Substitutions in an antibody Fv against a Rhodococcus DUF3263 domain-containing protein

The target is a DUF3263 domain-containing protein from Rhodococcus: MRRPAPARRYTAYSGFAGIRLREERELVTFAARWYPFGGASAEDIMLTFGLQPSLYYTRLGHVLDHHTSNELGVSPEMHSLLRKRCRVHRCR
The starting antibody Fv, heavy chain then light chain: VH: EVQLQQSGPELEKPGASVKISCKASGYSFTDQGINWVKQSNGKSLEWIGNIIPIIDKTSYNQKFKGRATLTVDKSSSTAYMQLKSLTSEDSAVYYCARAGGAGKPKFYWGQGTTLTVSS VL: DIQMTQSPASLSASVGETVTITCRASKNIDNAVAWYQQKQGKSPQLLVYNANYLGEGVPSRFSGSGSGTQFSLKINSLQPEDFGSYYCQHVDVFSWTFGGGTKLEIK

Modelled complex:
């Protein structure tokens, strides 16, 4: 076959962990900011992230499932509340 | 539309206890807490505490800790605030309130419950 | 604990005037502020949330501003129905703190 040389790779980490975590914290920070007021509207989610609510909550849920409250800069209680909110929106 | 309906006026003696209810109607499911607020002399607003049933957490203003107890009956969508060891300074209007809405944020307030504590 | 210092405690103004009510938080609370109007004998009604967003049905003559520790509610071109009491609030999911209130009176 062919050359066994490693295929040239694009940087598989173009969303490198530091940059990706900052973006992921932004999802969480936005959700935490709006939670005390009943949660962000679909319009505010679209304006901020360019996402429909279902996709926004899917991504937010994934971030919360894979990072601790310390890593995300929120209290453990807020982390738990936001995870439960994501489940409510996914069950719709 | 969400409405919060509170129990009627209470007249009590010093040292007694009172339990005020707050029933939600027209209620859509939500993960929001129920907050309780005291208003004295038609002016100052003081937060008493809240209860967030979905995480089983109750938080209290230090001023009321030990005297106020917040509970919820999820099956009847009713929140309760019990206040014990009453004094005349507890004479006030008490509100329940919560955030809500899937659209623009709203705060829903009950109509208020007047408590009079007198000898 | 967060303290909210609201000023002035009372304010007299005429219909058509523009007034500003302020709140200072004892530490940085970003934009976690709400403003309420309360008419005598009624429960508080939300005017502003997250410092500068108008509540549903609130007239555009109301506006909120500020972030961090300094916040303001502005009422342009006062109408007769705007007289009453106003409160700022720090809103957190685990606690609320109200300012001392401002009574807005005609004249």
């Amino acid at each position: 076959m062919r050359r066994p040389a490693p295929a040239r790779r694009y940087t598989a980490y173009s969303g490198f962990a530091g940059i990706r975590l900052r973006e992921e914290r932004e999802l969480v920070t936005f959700a935490a900011r709006w939670y005390p007021f009943g949660g962000a509207s679909a319009e505010d989610i679209m304006l901020t992230f360019g996402l429909q609510p279902s996709l926004y909550y899917t991504r937010l849920g994934h971030v919360l499932d894979h990072h601790t409250s310390n890593e995300l800069g929120v209290s453990p209680e807020m982390h738990s509340l936001l995870r439960k909110r994501c489940r409510v929106h996914r069950c719709r | 539309e969400v409405q919060l309906q509170q129990s009627g006026p209470e007249l009590e003696k010093p040292g007694a206890s009172v339990k005020i209810s707050c029933k939600a109607s027209g209620y859509s499911f939500t993960d929001q807490g129920i907050n309780w607020v005291k208003q004295s002399n038609g002016k100052s607003l003081e937060w008493i505490g809240n209860i967030i049933p979905i995480i089983d957490k109750t938080s209290y203003n230090q001023k009321f800790k030990g005297r106020a107890t917040l509970t919820v009956d999820k099956s009847s969508s009713t929140a309760y605030m019990q206040l014990k060891s009453l004094t005349s300074e507890d004479s006030a209007v008490y509100y329940c309130a919560r955030a809500g809405g899937a659209g623009k944020p709203k705060f829903y307030w009950g109509q208020g419950t007047t408590l009079t504590v007198s000898s | 604990d967060i303290q909210m210092t609201q000023s002035p405690a009372s304010l007299s103004a005429s219909v058509g005037e523009t007034v500003t009510i302020t709140c200072r938080a004892s530490k940085n609370i970003d934009n976690a502020v709400a403003w309420y109007q309360q008419k005598q004998g009624k429960s508080p009604q939300l005017l502003v949330y997250n410092a500068n967003y108008l509540g549903e049905g609130v007239p555009s003559r109301f506006s909120g501003s500020g972030s961090g520790t300094q916040f303001s509610l502005k009422i342009n071109s006062l109408q007769p129905e705007d007289f009453g009491s106003y409160y700022c609030q720090h809103v957190d999911v685990f606690s609320w703190t109200f300012g001392g209130g401002t009574k807005l009176e005609i004249k």
Every structure and every outcome described here is computed, and none rests on a measured affinity. Residues are numbered sequentially along each chain.

The first variant carries one substitution, G to D at position 103 of the heavy chain, in CDR-H3. The glycine lies at the margin of the interface, with only a loose approach to S41 in a loop of the target. Computed binding shows no clear change, so the parent sequence stays as it is. The new D103 sits near the target's S41 and A42 without settling firmly against either. A likely reason is that a charge with no partner within reach has little to add.

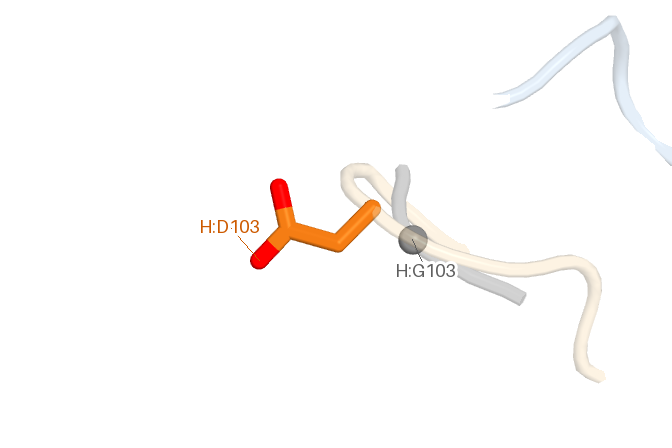
Close-up of G to D at position 103 of the heavy chain, with the old side chain in gray, the new one in orange and the target's residues in blue, though none is close enough to be drawn. In every panel, a dashed line is a polar contact in that particular model; the text follows the consensus of the predictions, so the two can differ.

The next variant combines three substitutions: Q to Y at position 32 and I to E at position 54 of the heavy chain, and N to F at position 31 of the light chain. In the parent sequence, heavy Q32 in CDR-H1 contacts the target's Y35 and G38, heavy I54 in CDR-H2 lies against K84, and light N31 in CDR-L1 lies against R33. Together the three are predicted to bind more weakly, and the parent sequence is kept. Heavy E54 does find partners: a salt bridge with the target's R85, a hydrogen bond to Y35, a backbone hydrogen bond to K84 and contact with L81. But heavy D31 loses its own salt bridge with R85 and its backbone hydrogen bond to Y35, and heavy A99 comes away from F37. Heavy Y32 now touches R85, while light F31 stays beside R33. One plausible reading is that the new acid displaces an existing one at R85 instead of adding to it, though the three effects cannot be separated.

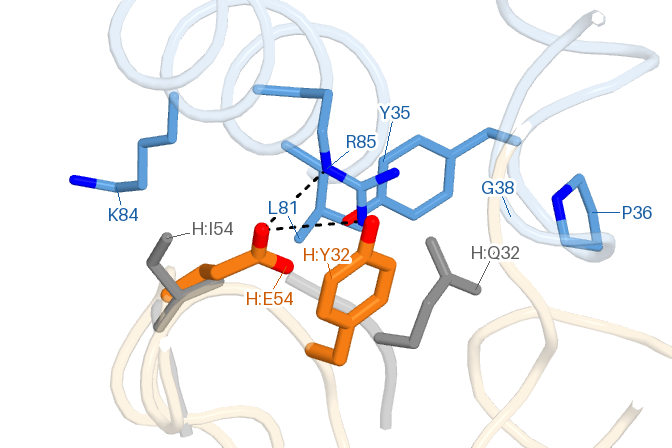
Close-up of I to E at position 54 and Q to Y at position 32 of the heavy chain, with the target's Y35, P36, G38, L81, K84 and R85.

Light position 31 is now changed alone, N to H, again from the original asparagine that contacts the target's R33. This variant outperforms its parent in silico by a plain margin and becomes the new parent sequence. H31 touches the same R33 and nothing else on the target, so the contacts do not explain the predicted gain.

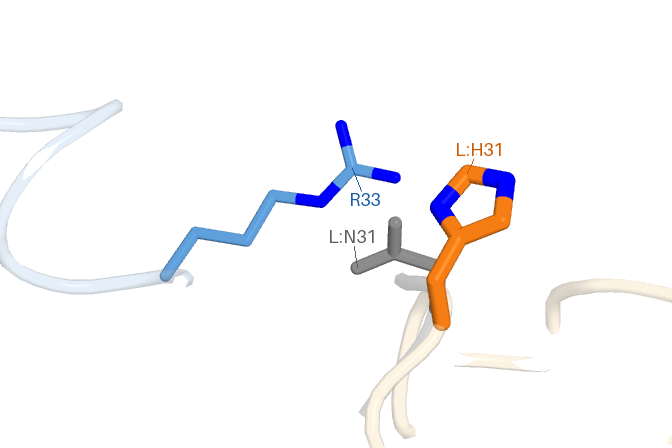
Close-up of N to H at position 31 of the light chain, with the target's R33.

Three substitutions come next: Y to S at position 27 and D to S at position 31 of the heavy chain, both in CDR-H1, and D to P at position 92 of the light chain, in CDR-L3. Heavy Y27 has no lasting contact with the target, and light D92 only comes near P36. Heavy D31 is far more engaged, with a salt bridge to the target's R85, a backbone hydrogen bond to Y35 and contact with both side chains. The result is a large predicted loss, and the parent sequence stands. The model does not place any of the three new residues reliably, so there are no new contacts to interpret. Serine has no charge to offer R85, which may account for part of the loss, but the other two substitutions could share the blame.

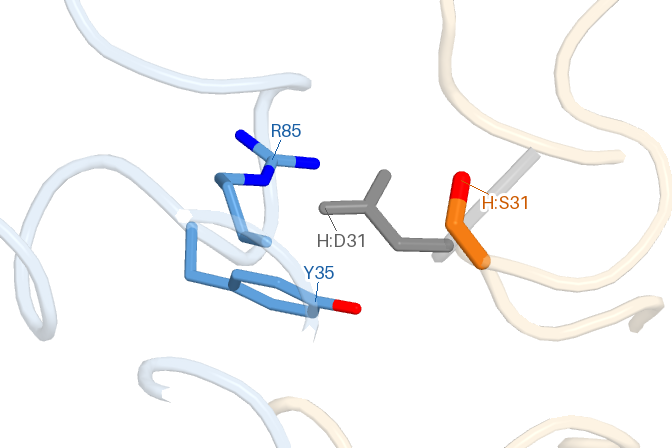
Close-up of D to S at position 31 of the heavy chain, with the target's Y35 and R85.

Another trio follows: I to W at position 54 and G to Q at position 101 of the heavy chain, and V to T at position 93 of the light chain. Heavy I54 lies against the target's K84, heavy G101 in CDR-H3 has no steady contact, and light V93 in CDR-L3 rests against Y35 and M78. Computed binding goes up plainly, and all three substitutions are carried forward. Heavy W54 now spans L81, K84, R85 and V88 along one helix of the target, and its neighbor heavy I52 gains contact with L81. Heavy Q101 only comes near G38, and light T93 keeps the contacts of the valine. The broad aromatic side chain of tryptophan probably covers more of the helix than isoleucine can, although no variant tests it apart from its two companions.

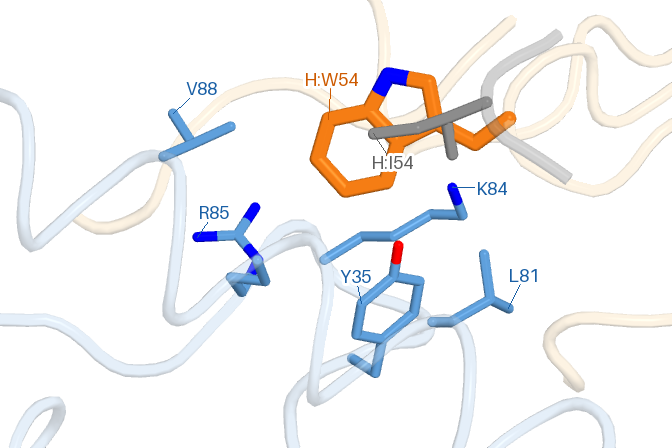
Close-up of I to W at position 54 of the heavy chain, with the target's Y35, L81, K84, R85 and V88.

The heavy chain then takes I to A at position 55, G to R at position 100 and G to L at position 103. I55, in CDR-H2, makes contact with the target's E77, L81 and K84, whereas G100 and G103 merely skirt G38 and S41. This variant is predicted to bind far more weakly, and the parent sequence is retained. A55 is left with only a loose approach to L81 and K84. Nearby, heavy W54 loses L81 and heavy K57 loses E77. R100 hovers near F37 and G38, and L103 near G39. Alanine is probably too small to fill the space isoleucine occupied, though the two CDR-H3 substitutions may also do harm.

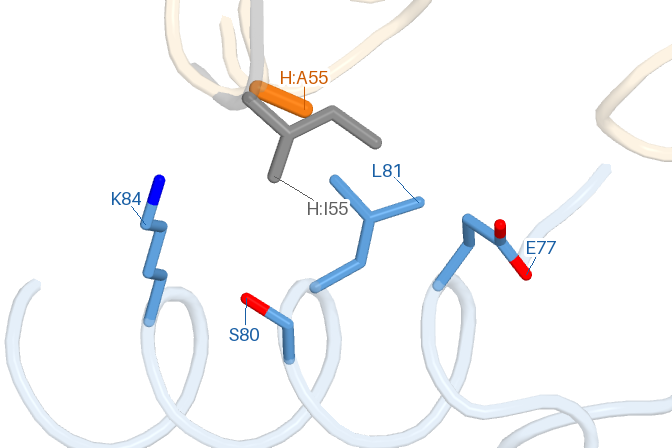
Close-up of I to A at position 55 of the heavy chain, with the target's E77, S80, L81 and K84.

A single substitution follows, F to Y at position 107 of the heavy chain. F107, in CDR-H3, lies against the target's F37. The predicted outcome is level with the parent sequence, which remains in place. Y107 keeps F37 and adds a side-chain hydrogen bond to the backbone of P36, while heavy W54 gains a backbone hydrogen bond to K84. Both residues offer an aromatic ring to F37, which fits the lack of change; why the extra hydrogen bonds bring no predicted gain is not evident from the contacts.

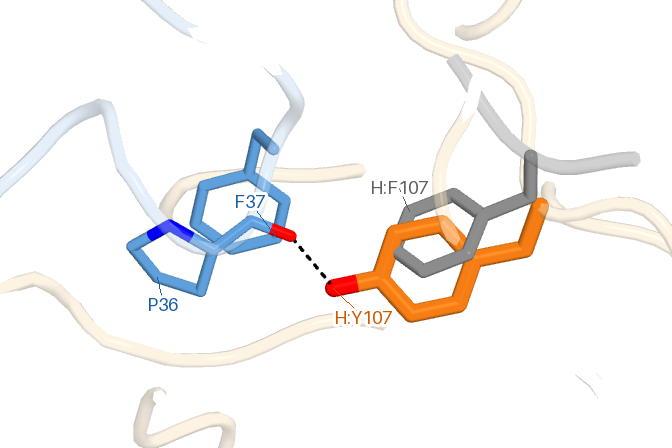
Close-up of F to Y at position 107 of the heavy chain, with the target's P36 and F37.

Heavy position 55 is revisited with I to V, joined by G to Y at position 100 and G to S at position 103 of the same chain. As before, I55 touches the target's E77, L81 and K84, and the two glycines lie at the edge near G38 and S41. The variant underperforms in silico by a large margin, so the parent sequence is unchanged. V55 holds on to L81 alone. Y100 stays loosely near F37 and G38, and S103 near S41. There are gains elsewhere, with a backbone hydrogen bond from heavy W54 to K84 and contact between heavy Q101 and G38, but they do not rescue the prediction. Valine is slightly smaller than isoleucine, which may explain the lost contacts; how much Y100 or S103 contributes is unknown.

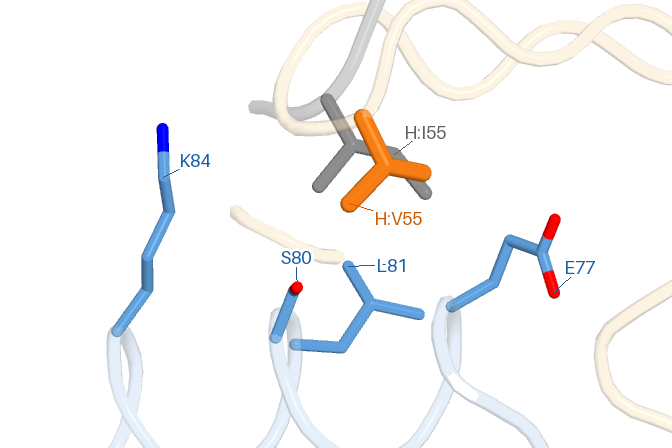
Close-up of I to V at position 55 of the heavy chain, with the target's E77, S80, L81 and K84.

The same I to V at heavy position 55 now appears with A to L at heavy position 102 and Y to I at light position 49. Heavy I55 has the contacts already described, heavy A102 in CDR-H3 loosely approaches the target's G38, G39 and A40, and light Y49, a framework residue, lies against W34 and F37. There is a plain predicted loss, and none of the three is kept. V55 retains only K84 this time. Heavy I52 and W54 both lose L81, and heavy K57 loses E77. L102 reaches R85 and H89, and light I49 still touches W34 and F37. The smaller valine again goes with thinner contact along the helix, but isoleucine at light position 49 also gives up an aromatic ring, so the cause remains shared.

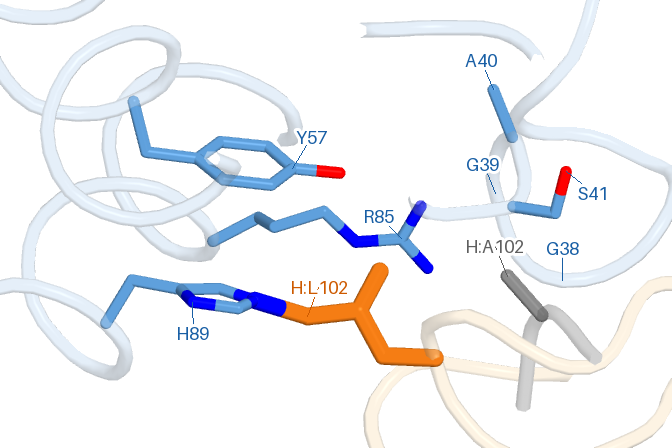
Close-up of A to L at position 102 of the heavy chain, with the target's G38, G39, A40, S41, Y57, R85 and H89.

The light chain alone changes next, V to L at position 91. V91, in CDR-L3, sits against the target's P36 and F37. Predicted binding is plainly weaker, and the parent sequence holds. L91 keeps F37 but loses P36. The difference is one of size between two greasy side chains, so the likely inference is that the larger leucine fits this spot less well.

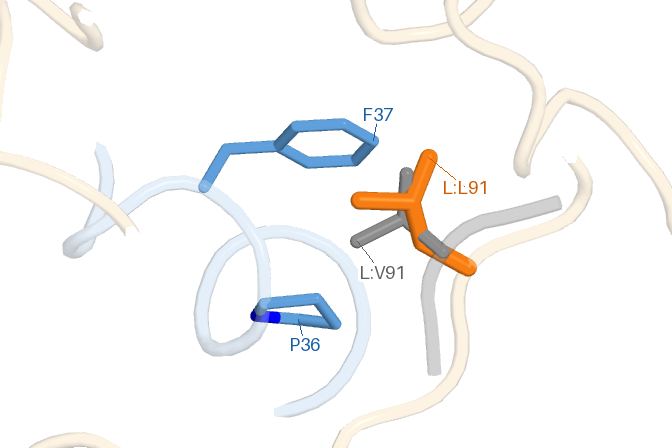
Close-up of V to L at position 91 of the light chain, with the target's P36 and F37.

Light position 92 is then tested by itself, D to K. The aspartate comes near the target's P36 without firm contact. The computed loss is large, and the aspartate is kept. K92 sits just as loosely near P36, so the contacts do not account for the size of the drop. The reversal from negative to positive charge is the most obvious suspect.

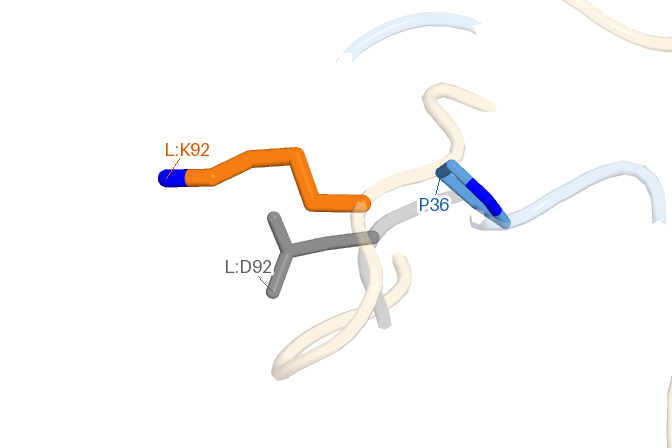
Close-up of D to K at position 92 of the light chain, with the target's P36.

At the same light position, the next variant has D to N, starting from the same loose approach to P36. In silico it is about even with the parent sequence, which is not replaced. N92 stays near P36, and heavy W54 gains a backbone hydrogen bond to K84. Asparagine is close to aspartate in size but carries no charge, which suggests that the negative charge itself matters little here.

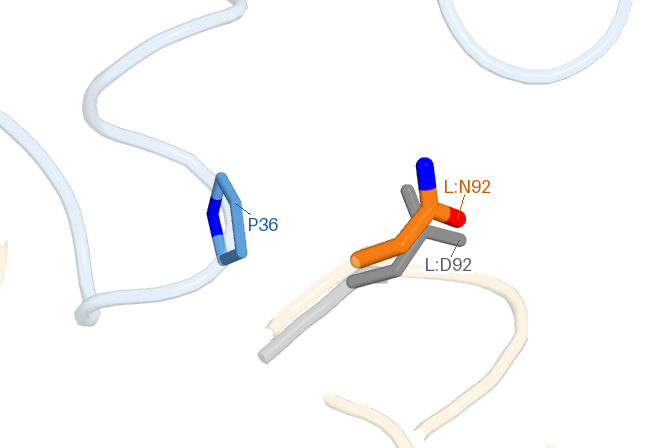
Close-up of D to N at position 92 of the light chain, with the target's P36.

Light position 31 changes once more, H to R. In the current parent sequence, H31 lies only loosely beside the target's R33. This variant is predicted to bind more tightly, by a plain margin, and R31 is carried forward. R31 itself has no steady contact with the target, perhaps because its positive charge is a poor match for R33. Elsewhere, light Y53 in CDR-L2 gains a hydrogen bond to D44 and lies against it, which may be where the predicted gain comes from.

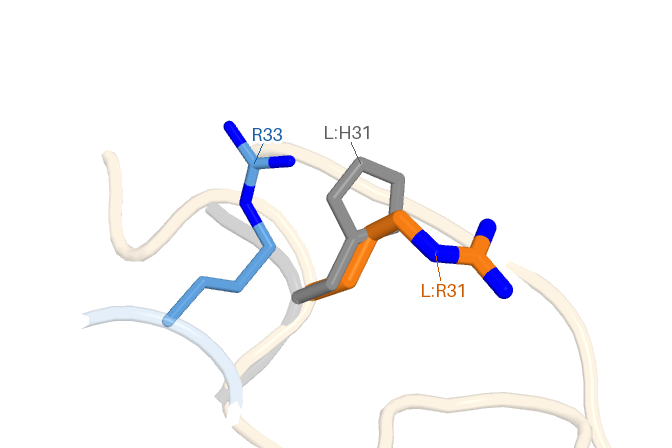
Close-up of H to R at position 31 of the light chain, with the target's R33.

In the heavy chain, Q to L at position 101 is tried alone. Q101 comes only loosely near the target's G38. Computed binding neither rises nor falls appreciably, and the glutamine stays. L101 occupies the same loose position near G38. Heavy A102 gains contact with G39, while heavy P105 loses F37. With so little contact at position 101, the swap of a polar side chain for a greasy one probably has little to act on.

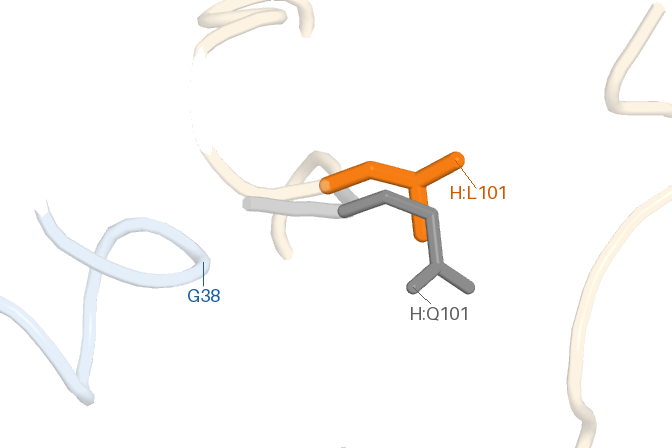
Close-up of Q to L at position 101 of the heavy chain, with the target's G38.

The light chain then takes A to W at position 32, in CDR-L1. The alanine approaches the target's F37 without firm contact. The variant is predicted to bind far more weakly, and the parent sequence is kept. W32 turns up against R33, and heavy A102 gains contact with G39, yet neither offsets the loss. Tryptophan is very much larger than alanine, so crowding is the likely problem.

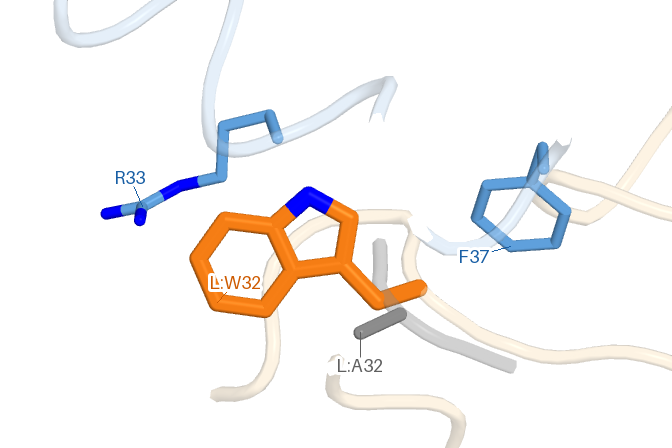
Close-up of A to W at position 32 of the light chain, with the target's R33 and F37.

The best design overall is therefore the parent sequence that came through this last comparison. It differs from the start by W54 and Q101 in the heavy chain and R31 and T93 in the light chain, and it is predicted to bind far more tightly than the starting Fv.

The final design, heavy chain then light chain: VH: EVQLQQSGPELEKPGASVKISCKASGYSFTDQGINWVKQSNGKSLEWIGNIIPWIDKTSYNQKFKGRATLTVDKSSSTAYMQLKSLTSEDSAVYYCARAGQAGKPKFYWGQGTTLTVSS VL: DIQMTQSPASLSASVGETVTITCRASKNIDRAVAWYQQKQGKSPQLLVYNANYLGEGVPSRFSGSGSGTQFSLKINSLQPEDFGSYYCQHVDTFSWTFGGGTKLEIK

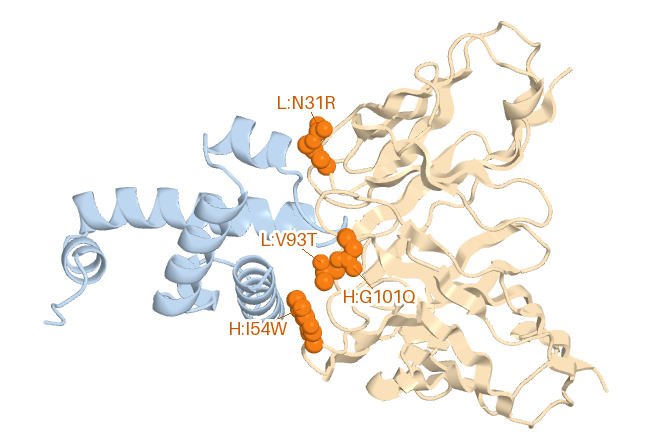
The whole final complex, with the target in pale blue, the binder in pale orange and the side chains that differ from the start as orange spheres.

What the predictions favor is a binder that grips two neighboring surfaces of this target. The first is the helix carrying E77, L81, K84, R85 and V88. Here heavy position 54 appears to want a broad aromatic side chain, and heavy position 55 seems to want the full size of isoleucine, since both alanine and valine there accompany predicted losses, though always alongside other substitutions. Heavy D31 supplies a negative charge for R85, and the one variant that removes it fares very badly, again in company.

The second surface is W34, P36 and F37. Heavy A99, P105 and F107 meet F37, where an aromatic ring at position 107 serves equally well as F or Y. Light Y49, N50 and Y53 cover W34, with Y49 and N50 also reaching F37 and Y53 hydrogen bonding to D44. Light V91 is best left at its modest size.

Around these contacts, the predictions warn against bulk at light position 32 and a positive charge at light position 92, where D and N perform alike. Light position 31 favors H over N and R over H, for reasons the contacts show only indirectly. Heavy positions 101 and 103 look like poor places to seek improvement: Q to L at 101 and G to D at 103 each change little when tested alone.